Q: The target is pyocin activator protein PrtN: MNTAFLLMAEFETSQIPLSDIAERYFKMSPGTAERKANEGKLGIPTYKLNDSQKSPRIVHVNDLAAYIDKQREQASKELERIQFKRK

The starting minibinder is: SLRRGRRLVGRIVADYRAGDQRGVARTFAEILALVEPERRRDVEQGFAIFLRLFARAQRDPTSENAAAARTALDLLVADLERVFEEQARQ

In silico complex, binder last:
Amino acid sequence: MNTAFLLMAEFETSQIPLSDIAERYFKMSPGTAERKANEGKLGIPTYKLNDSQKSPRIVHVNDLAAYIDKQREQASKELERIQFKRK
Amino acid sequence: SLRRGRRLVGRIVADYRAGDQRGVARTFAEILALVEPERRRDVEQGFAIFLRLFARAQRDPTSENAAAARTALDLLVADLERVFEEQARQ
Repeated sequence: MNTAFLLMAEFETSQIPLSDIAERYFKMSPGTAERKANEGKLGIPTYKLNDSQKSPRIVHVNDLAAYIDKQREQASKELERIQFKRK
Repeated sequence: SLRRGRRLVGRIVADYRAGDQRGVARTFAEILALVEPERRRDVEQGFAIFLRLFARAQRDPTSENAAAARTALDLLVADLERVFEEQARQ
């Protein structure tokens, strides 16, 4: 199953509030994630739907999926490296 | 075949643009018949997600619901094209 499809099944939207995913996918509080996103240090694109300071910060489902897939790819490469070290 | 698979993918996009839920379901049944059995469960799951969001956008046509349905369609199309290309290489 495509990662973005799984995320769409869970969130039922393409525009996911950062606060809903900060702990699960970024291992930080919603407040910390917001600060890092404001500083450009979160590592994925975020945006607001309007310029209200109270508007929630959004991550597009495709960008979250790409982030997850990148983590999976890195884990697969590390597993292969460990297996080549075992003889 | 790859040509027929691509043609059917084009048809499901046209059915979507027409708002034709029954047409989307019929075209998907033809697509599924071309998908190898071991890939069918994942393909069906992706279609079910798309169809749910498409039906929601038809009932409640907000811009967010339309965007979700369109995103799910684009994901389905990309997934189906990948599946047919992979099957053609075997």

All structures and binding effects here are computed predictions, not measurements.

In the first trial, is I49L+L53T+E64H a keep or a toss?

A: Toss; predicted binding worsens greatly, and the start remains the template, the design to beat. In it, the binder's Ile49 and Leu53 on helix 3 rest against target Phe5, Ala9 and Glu12, while its Glu64 on helix 4 hydrogen-bonds to target Thr13. The variant has no reliable placement, so no single substitution can be blamed.

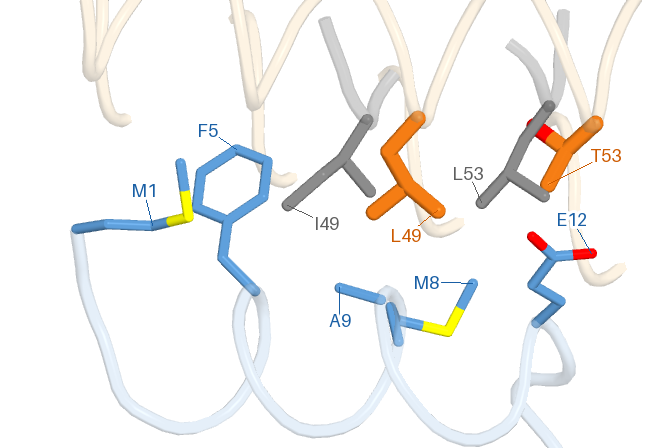
I49L+L53T near target Phe5, Ala9 and Glu12, with old side chains gray, new ones orange and target residues blue. In every panel, a dashed line is a polar contact in that particular model; a bond that most other predictions lack is treated as absent in the text.

Q: Would I49R+R56D+L75K be preferred over the template?

A: No, the template is predicted to bind far better. Binder Ile49 and Leu75 cover target Phe5, and binder Arg56 hydrogen-bonds to the backbone of target Glu12. Putting charges on a hydrophobic patch and an acid beside a glutamate may explain why no convincing complex forms.

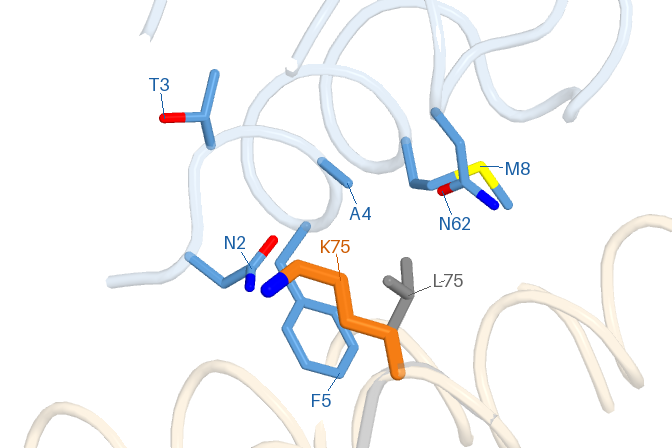
L75K laid onto the template's pose, near target Ala4, Phe5 and Met8.

Q: In the model, does E64N+L75E+L76T tighten or loosen the complex?

A: It loosens it greatly, leaving the binding mode uncertain. The binder's Leu75 and Leu76, both on helix 4, touch target Phe5 in the template. Making both polar plausibly strips that ring of its cover, though binder position 64 changes too.

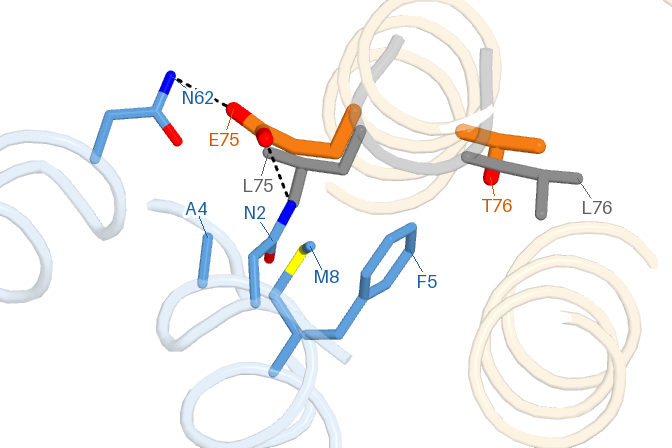
L75E+L76T near target Ala4, Phe5 and Met8.

Q: After V9I+E64R+D79Q, does predicted binding go down?

A: No, it stays about level, and the template is retained. Binder position 9 has no lasting target contact, and position 79 only grazes target Phe5, before and after. Binder Arg64 gives up the hydrogen bond and merely brushes target Thr13 and Gln15, suggesting that bond is dispensable.

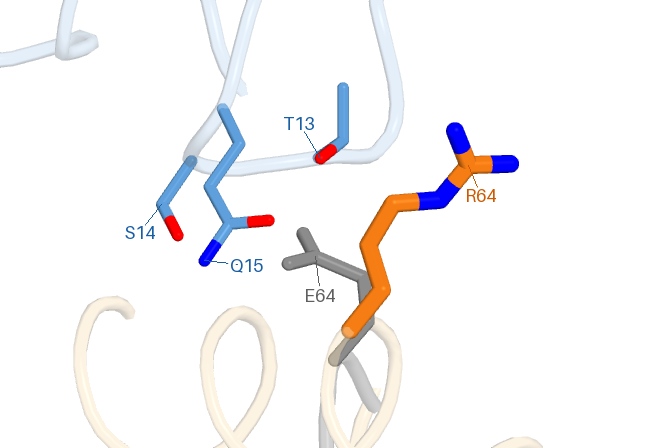
E64R near target Thr13, Ser14 and Gln15.

Q: Assume I49V+A68I+L76I were introduced. Is binding predicted to drop?

A: Yes, and the variant has no dependable pose. Binder positions 49 and 76 stay hydrophobic but change shape against target Phe5, while position 68 grows where alanine skims target Met8 and the Glu12 to Ser14 loop. Fit may matter as much as hydrophobicity.

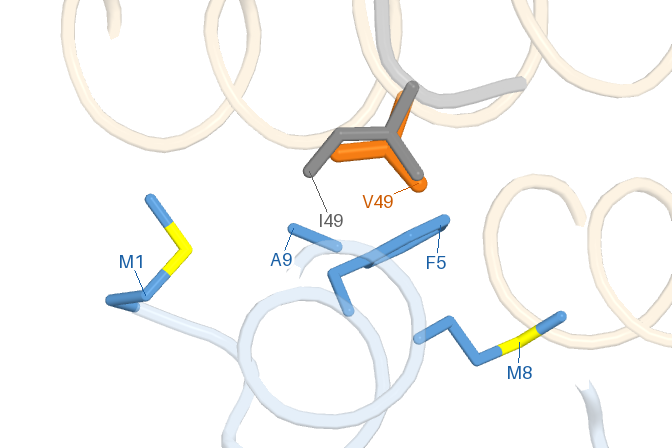
I49V near target Phe5, Met8 and Ala9.

Q: Would you expect I49A+R52L to loosen the binder's hold?

A: Yes, greatly; the model finds no settled arrangement. Alanine offers less surface to target Phe5 and Ala9, and leucine cannot replace binder Arg52's salt bridge to target Glu12. Either loss could matter.

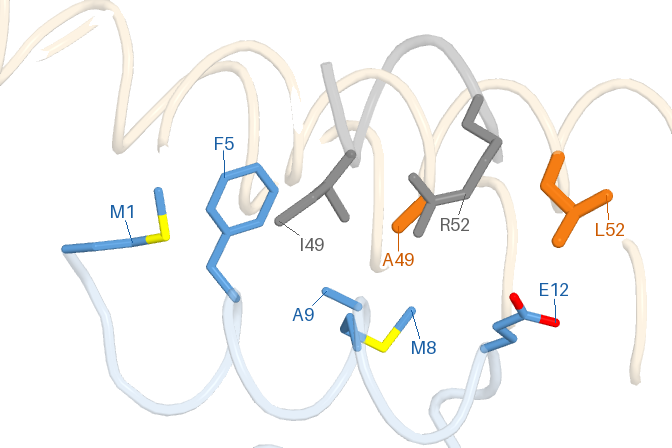
I49A+R52L near target Phe5, Ala9 and Glu12.

Q: G46P+T71A: keep or toss?

A: Toss; predicted binding worsens and the placement becomes doubtful. Proline may distort binder helix 3 where Gly46 passes target Met1 and Phe5. Alanine also trims binder Thr71, which lies against target Met8 and Ser14.

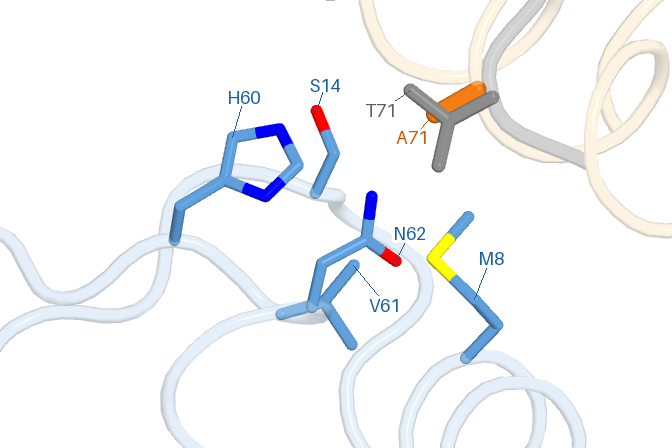
T71A near target Met8 and Ser14.

Q: Would E64Q+A68F engage the target better than the template does?

A: No, the template is predicted to bind far better, and the variant docks unconvincingly. Glutamine removes the charge from the binder residue bonded to target Thr13. Phenylalanine may crowd the space beside target Met8 and the loop, but this trial cannot separate the two.

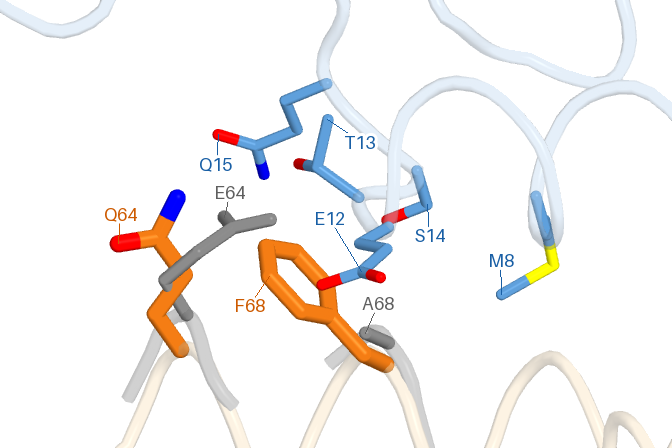
E64Q+A68F near target Met8, Glu12, Thr13 and Ser14.

Q: Does G46W tighten or loosen the modelled complex?

A: Neither appreciably, so it is not adopted. The tryptophan lies against target Met1 and Phe5, which glycine hardly reaches, and binder Asp79 gains a hydrogen bond to target Asn2. There is evidently room here, but the contacts do not explain the lack of benefit.

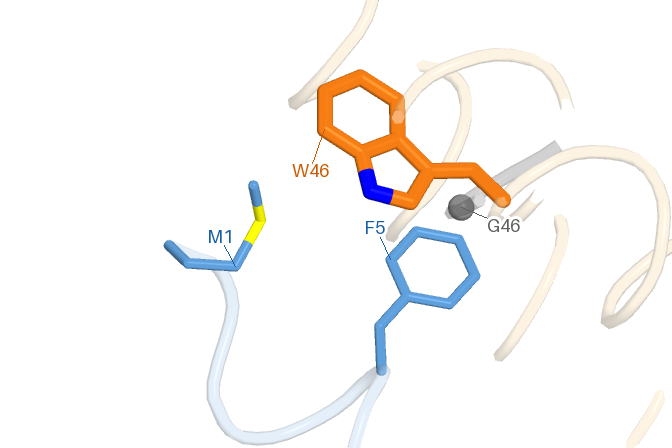
G46W near target Met1 and Phe5.

Q: With E64Q alone, does predicted binding fall?

A: No, it stays about level, and the template stands. Binder Gln64 loses the bond to target Thr13 and lightly touches target Gln15 and Leu49. This points to A68F as the likely problem in the earlier pair.

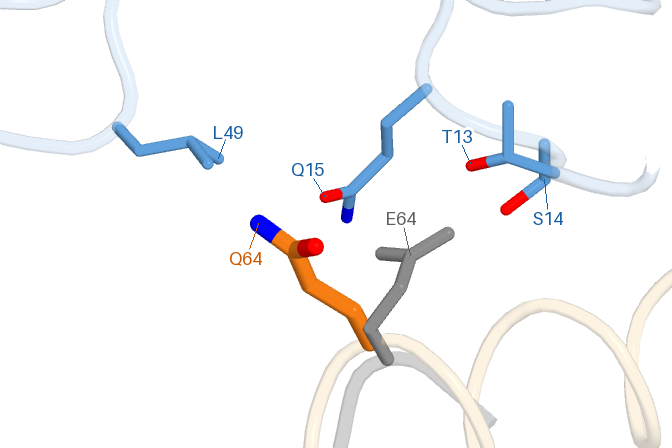
E64Q near target Thr13, Gln15 and Leu49.

Q: Suppose we introduce R56K+A68F+A72M. Is binding predicted to drop?

A: Yes, and no trustworthy pose emerges. Lysine keeps the binder's positive charge near target Glu12. The other substitutions enlarge two helix 4 alanines facing target Phe5, Met8 and the loop, which may prevent a close approach.

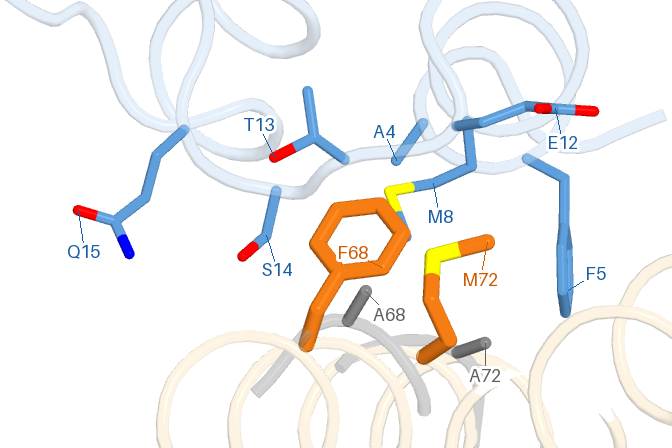
A68F+A72M laid onto the template's pose, near target Phe5, Met8 and Thr13.

Q: Would you expect L75T to loosen the hold?

A: No, it tightens the predicted hold and becomes the template. Binder Leu75 touches target Ala4 and Phe5, whereas threonine touches Asn2, Phe5 and Met8. Binder Leu53 and Ala72 also gain contact with target Met8, and binder Ala68 with target Thr13. The shorter, uncharged side chain seems to let the binder sit closer.

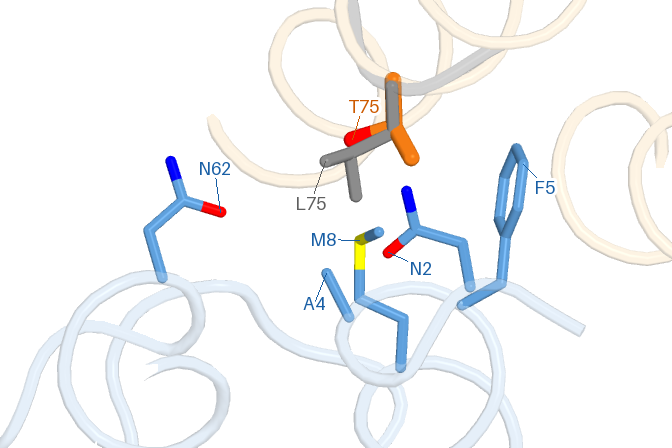
L75T near target Asn2, Ala4, Phe5 and Met8.

Q: Keep or toss D42H+A67T?

A: Toss; predicted binding worsens sharply, with no clear docking position. In the template, binder Asp42 only skims target Met1, and binder Ala67 just reaches target Ser14 and Gln15. Such faint contacts do not explain so large a loss.

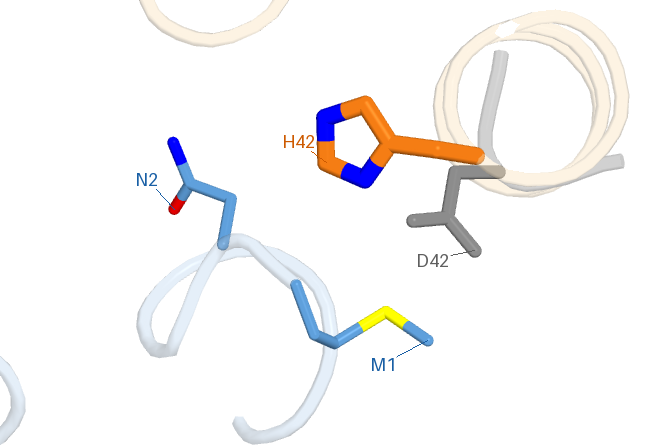
D42H near target Met1 and Asn2.

Q: Would A72W be preferred over the template?

A: No, the template is predicted to bind far better. Binder Ala72 sits directly against target Met8, and with tryptophan the complex cannot be modelled reliably. The large ring probably has no room.

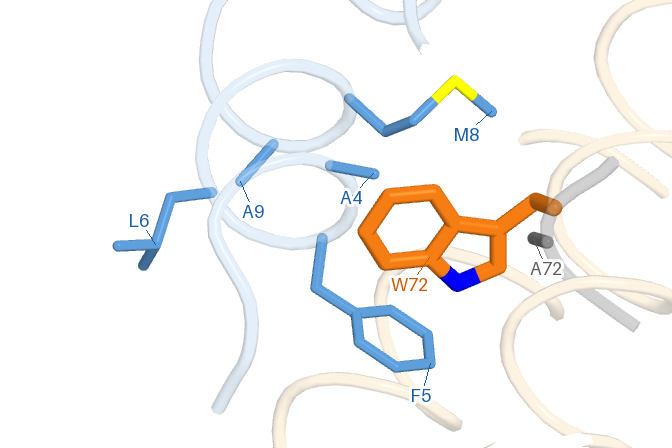
A72W near target Phe5, Met8 and Ala9.

Q: In the model, does G46E+R56K tighten or loosen the complex?

A: It tightens it, and both substitutions join the template. Binder Glu46 reaches target Met1 and Phe5 and hydrogen-bonds to the Asn2 backbone, while binder Asp42 gains a bond to the target's Met1 backbone. Binder Lys56 keeps the salt bridge that arginine makes with target Glu12 in the L75T design, but loses the packing and backbone bond. Better anchoring of the target's N-terminus may help, though neither substitution is tested alone.

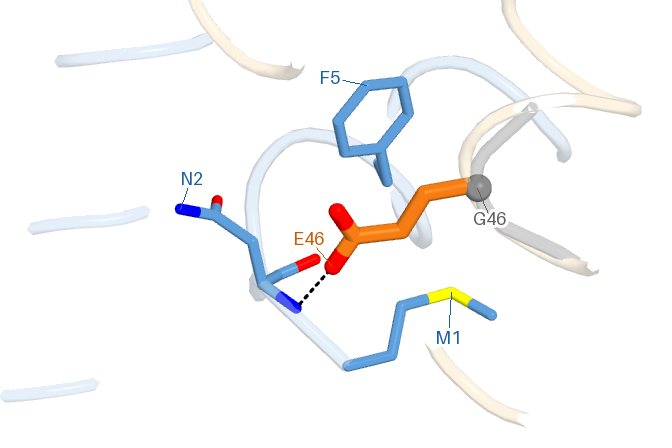
G46E near target Met1, Asn2 and Phe5.

Q: After K56H+A68F+T75D, does predicted binding go down?

A: Yes, steeply, so the template stays. The binder shifts, and its Phe68 meets target Phe5, Met8 and Val61 instead of alanine's partner, Thr13. Binder His56 trades the salt bridge to target Glu12 for packing and a backbone bond, and binder Asp75 scarcely reaches target Phe5. New contacts form along binder helix 3, but the bonds from Asp42 and Glu46 to the target's N-terminus vanish. The gains apparently cannot offset the displacement.

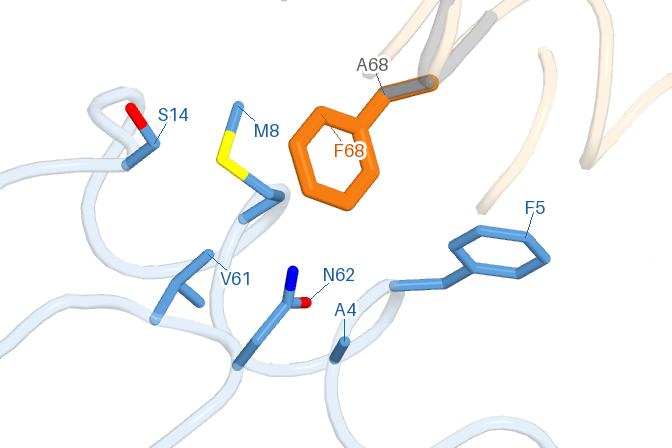
A68F with the old binder laid onto the new pose, near target Phe5, Met8 and Val61.

Q: Assume Q45F+F47Y+E64I were introduced. Is binding predicted to drop?

A: No, it is predicted to rise, and all three are kept. Binder Phe45 extends glutamine's contact with target Met1 to Phe5 and Leu6. Binder Ile64 exchanges the bond to target Thr13 for contact with target Leu49, while binder position 47 stays off the interface. Binder Lys56 gains a bond to the target's Glu12 backbone, and binder Ala72 reaches target Phe5. The bonds from binder Asp42 and Glu46 disappear, so added hydrophobic contact may outweigh them, though no substitution earns the credit alone.

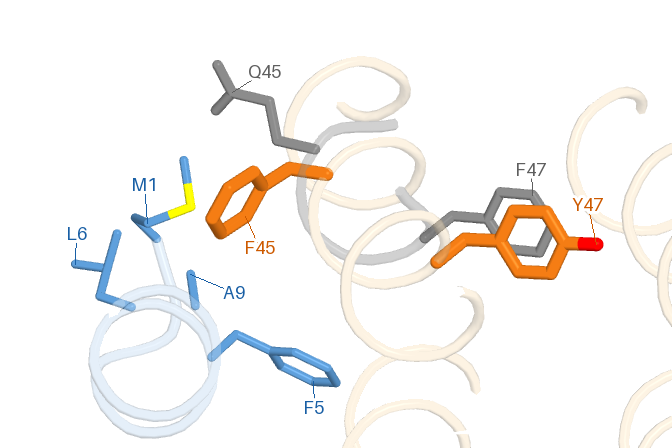
Q45F+F47Y near target Met1, Phe5 and Leu6.

Q: Which design is best overall?

A: The one carrying Q45F+G46E+F47Y+R56K+E64I+L75T, which is predicted to bind far better than the start, with a confidently modelled interface.

Its sequence is: SLRRGRRLVGRIVADYRAGDQRGVARTFAEILALVEPERRRDVEFEYAIFLRLFAKAQRDPTSINAAAARTALDTLVADLERVFEEQARQ

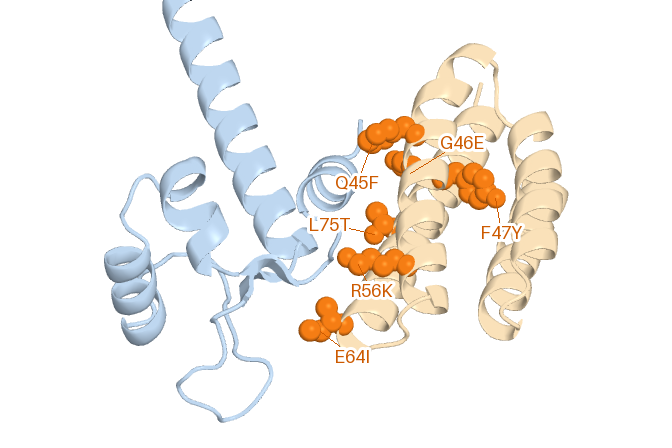
The whole final complex, target pale blue and binder pale orange, with side chains that differ from the start as orange spheres.

Q: What does this target want from a binder?

A: The predictions favor a close, largely hydrophobic fit around target Phe5 and Met8. Binder helix 3 supplies an aromatic Phe45, aliphatic Ile49 and Leu53, and the flank of Glu46. Helix 4 supplies Leu76, compact threonines at 71 and 75, and small alanines at 68 and 72. Around the edge, they favor positive side chains at binder positions 52 and 56 facing target Glu12, with binder Asp79 bonding to target Asn2. Binder position 64 is tolerant and can offer a hydrophobic side chain to target Leu49.

They disfavor bulk at binder positions 68 and 72. Charge at 75, proline at 46 and replacement of Ile49 also look risky, although that evidence comes only from combined substitutions.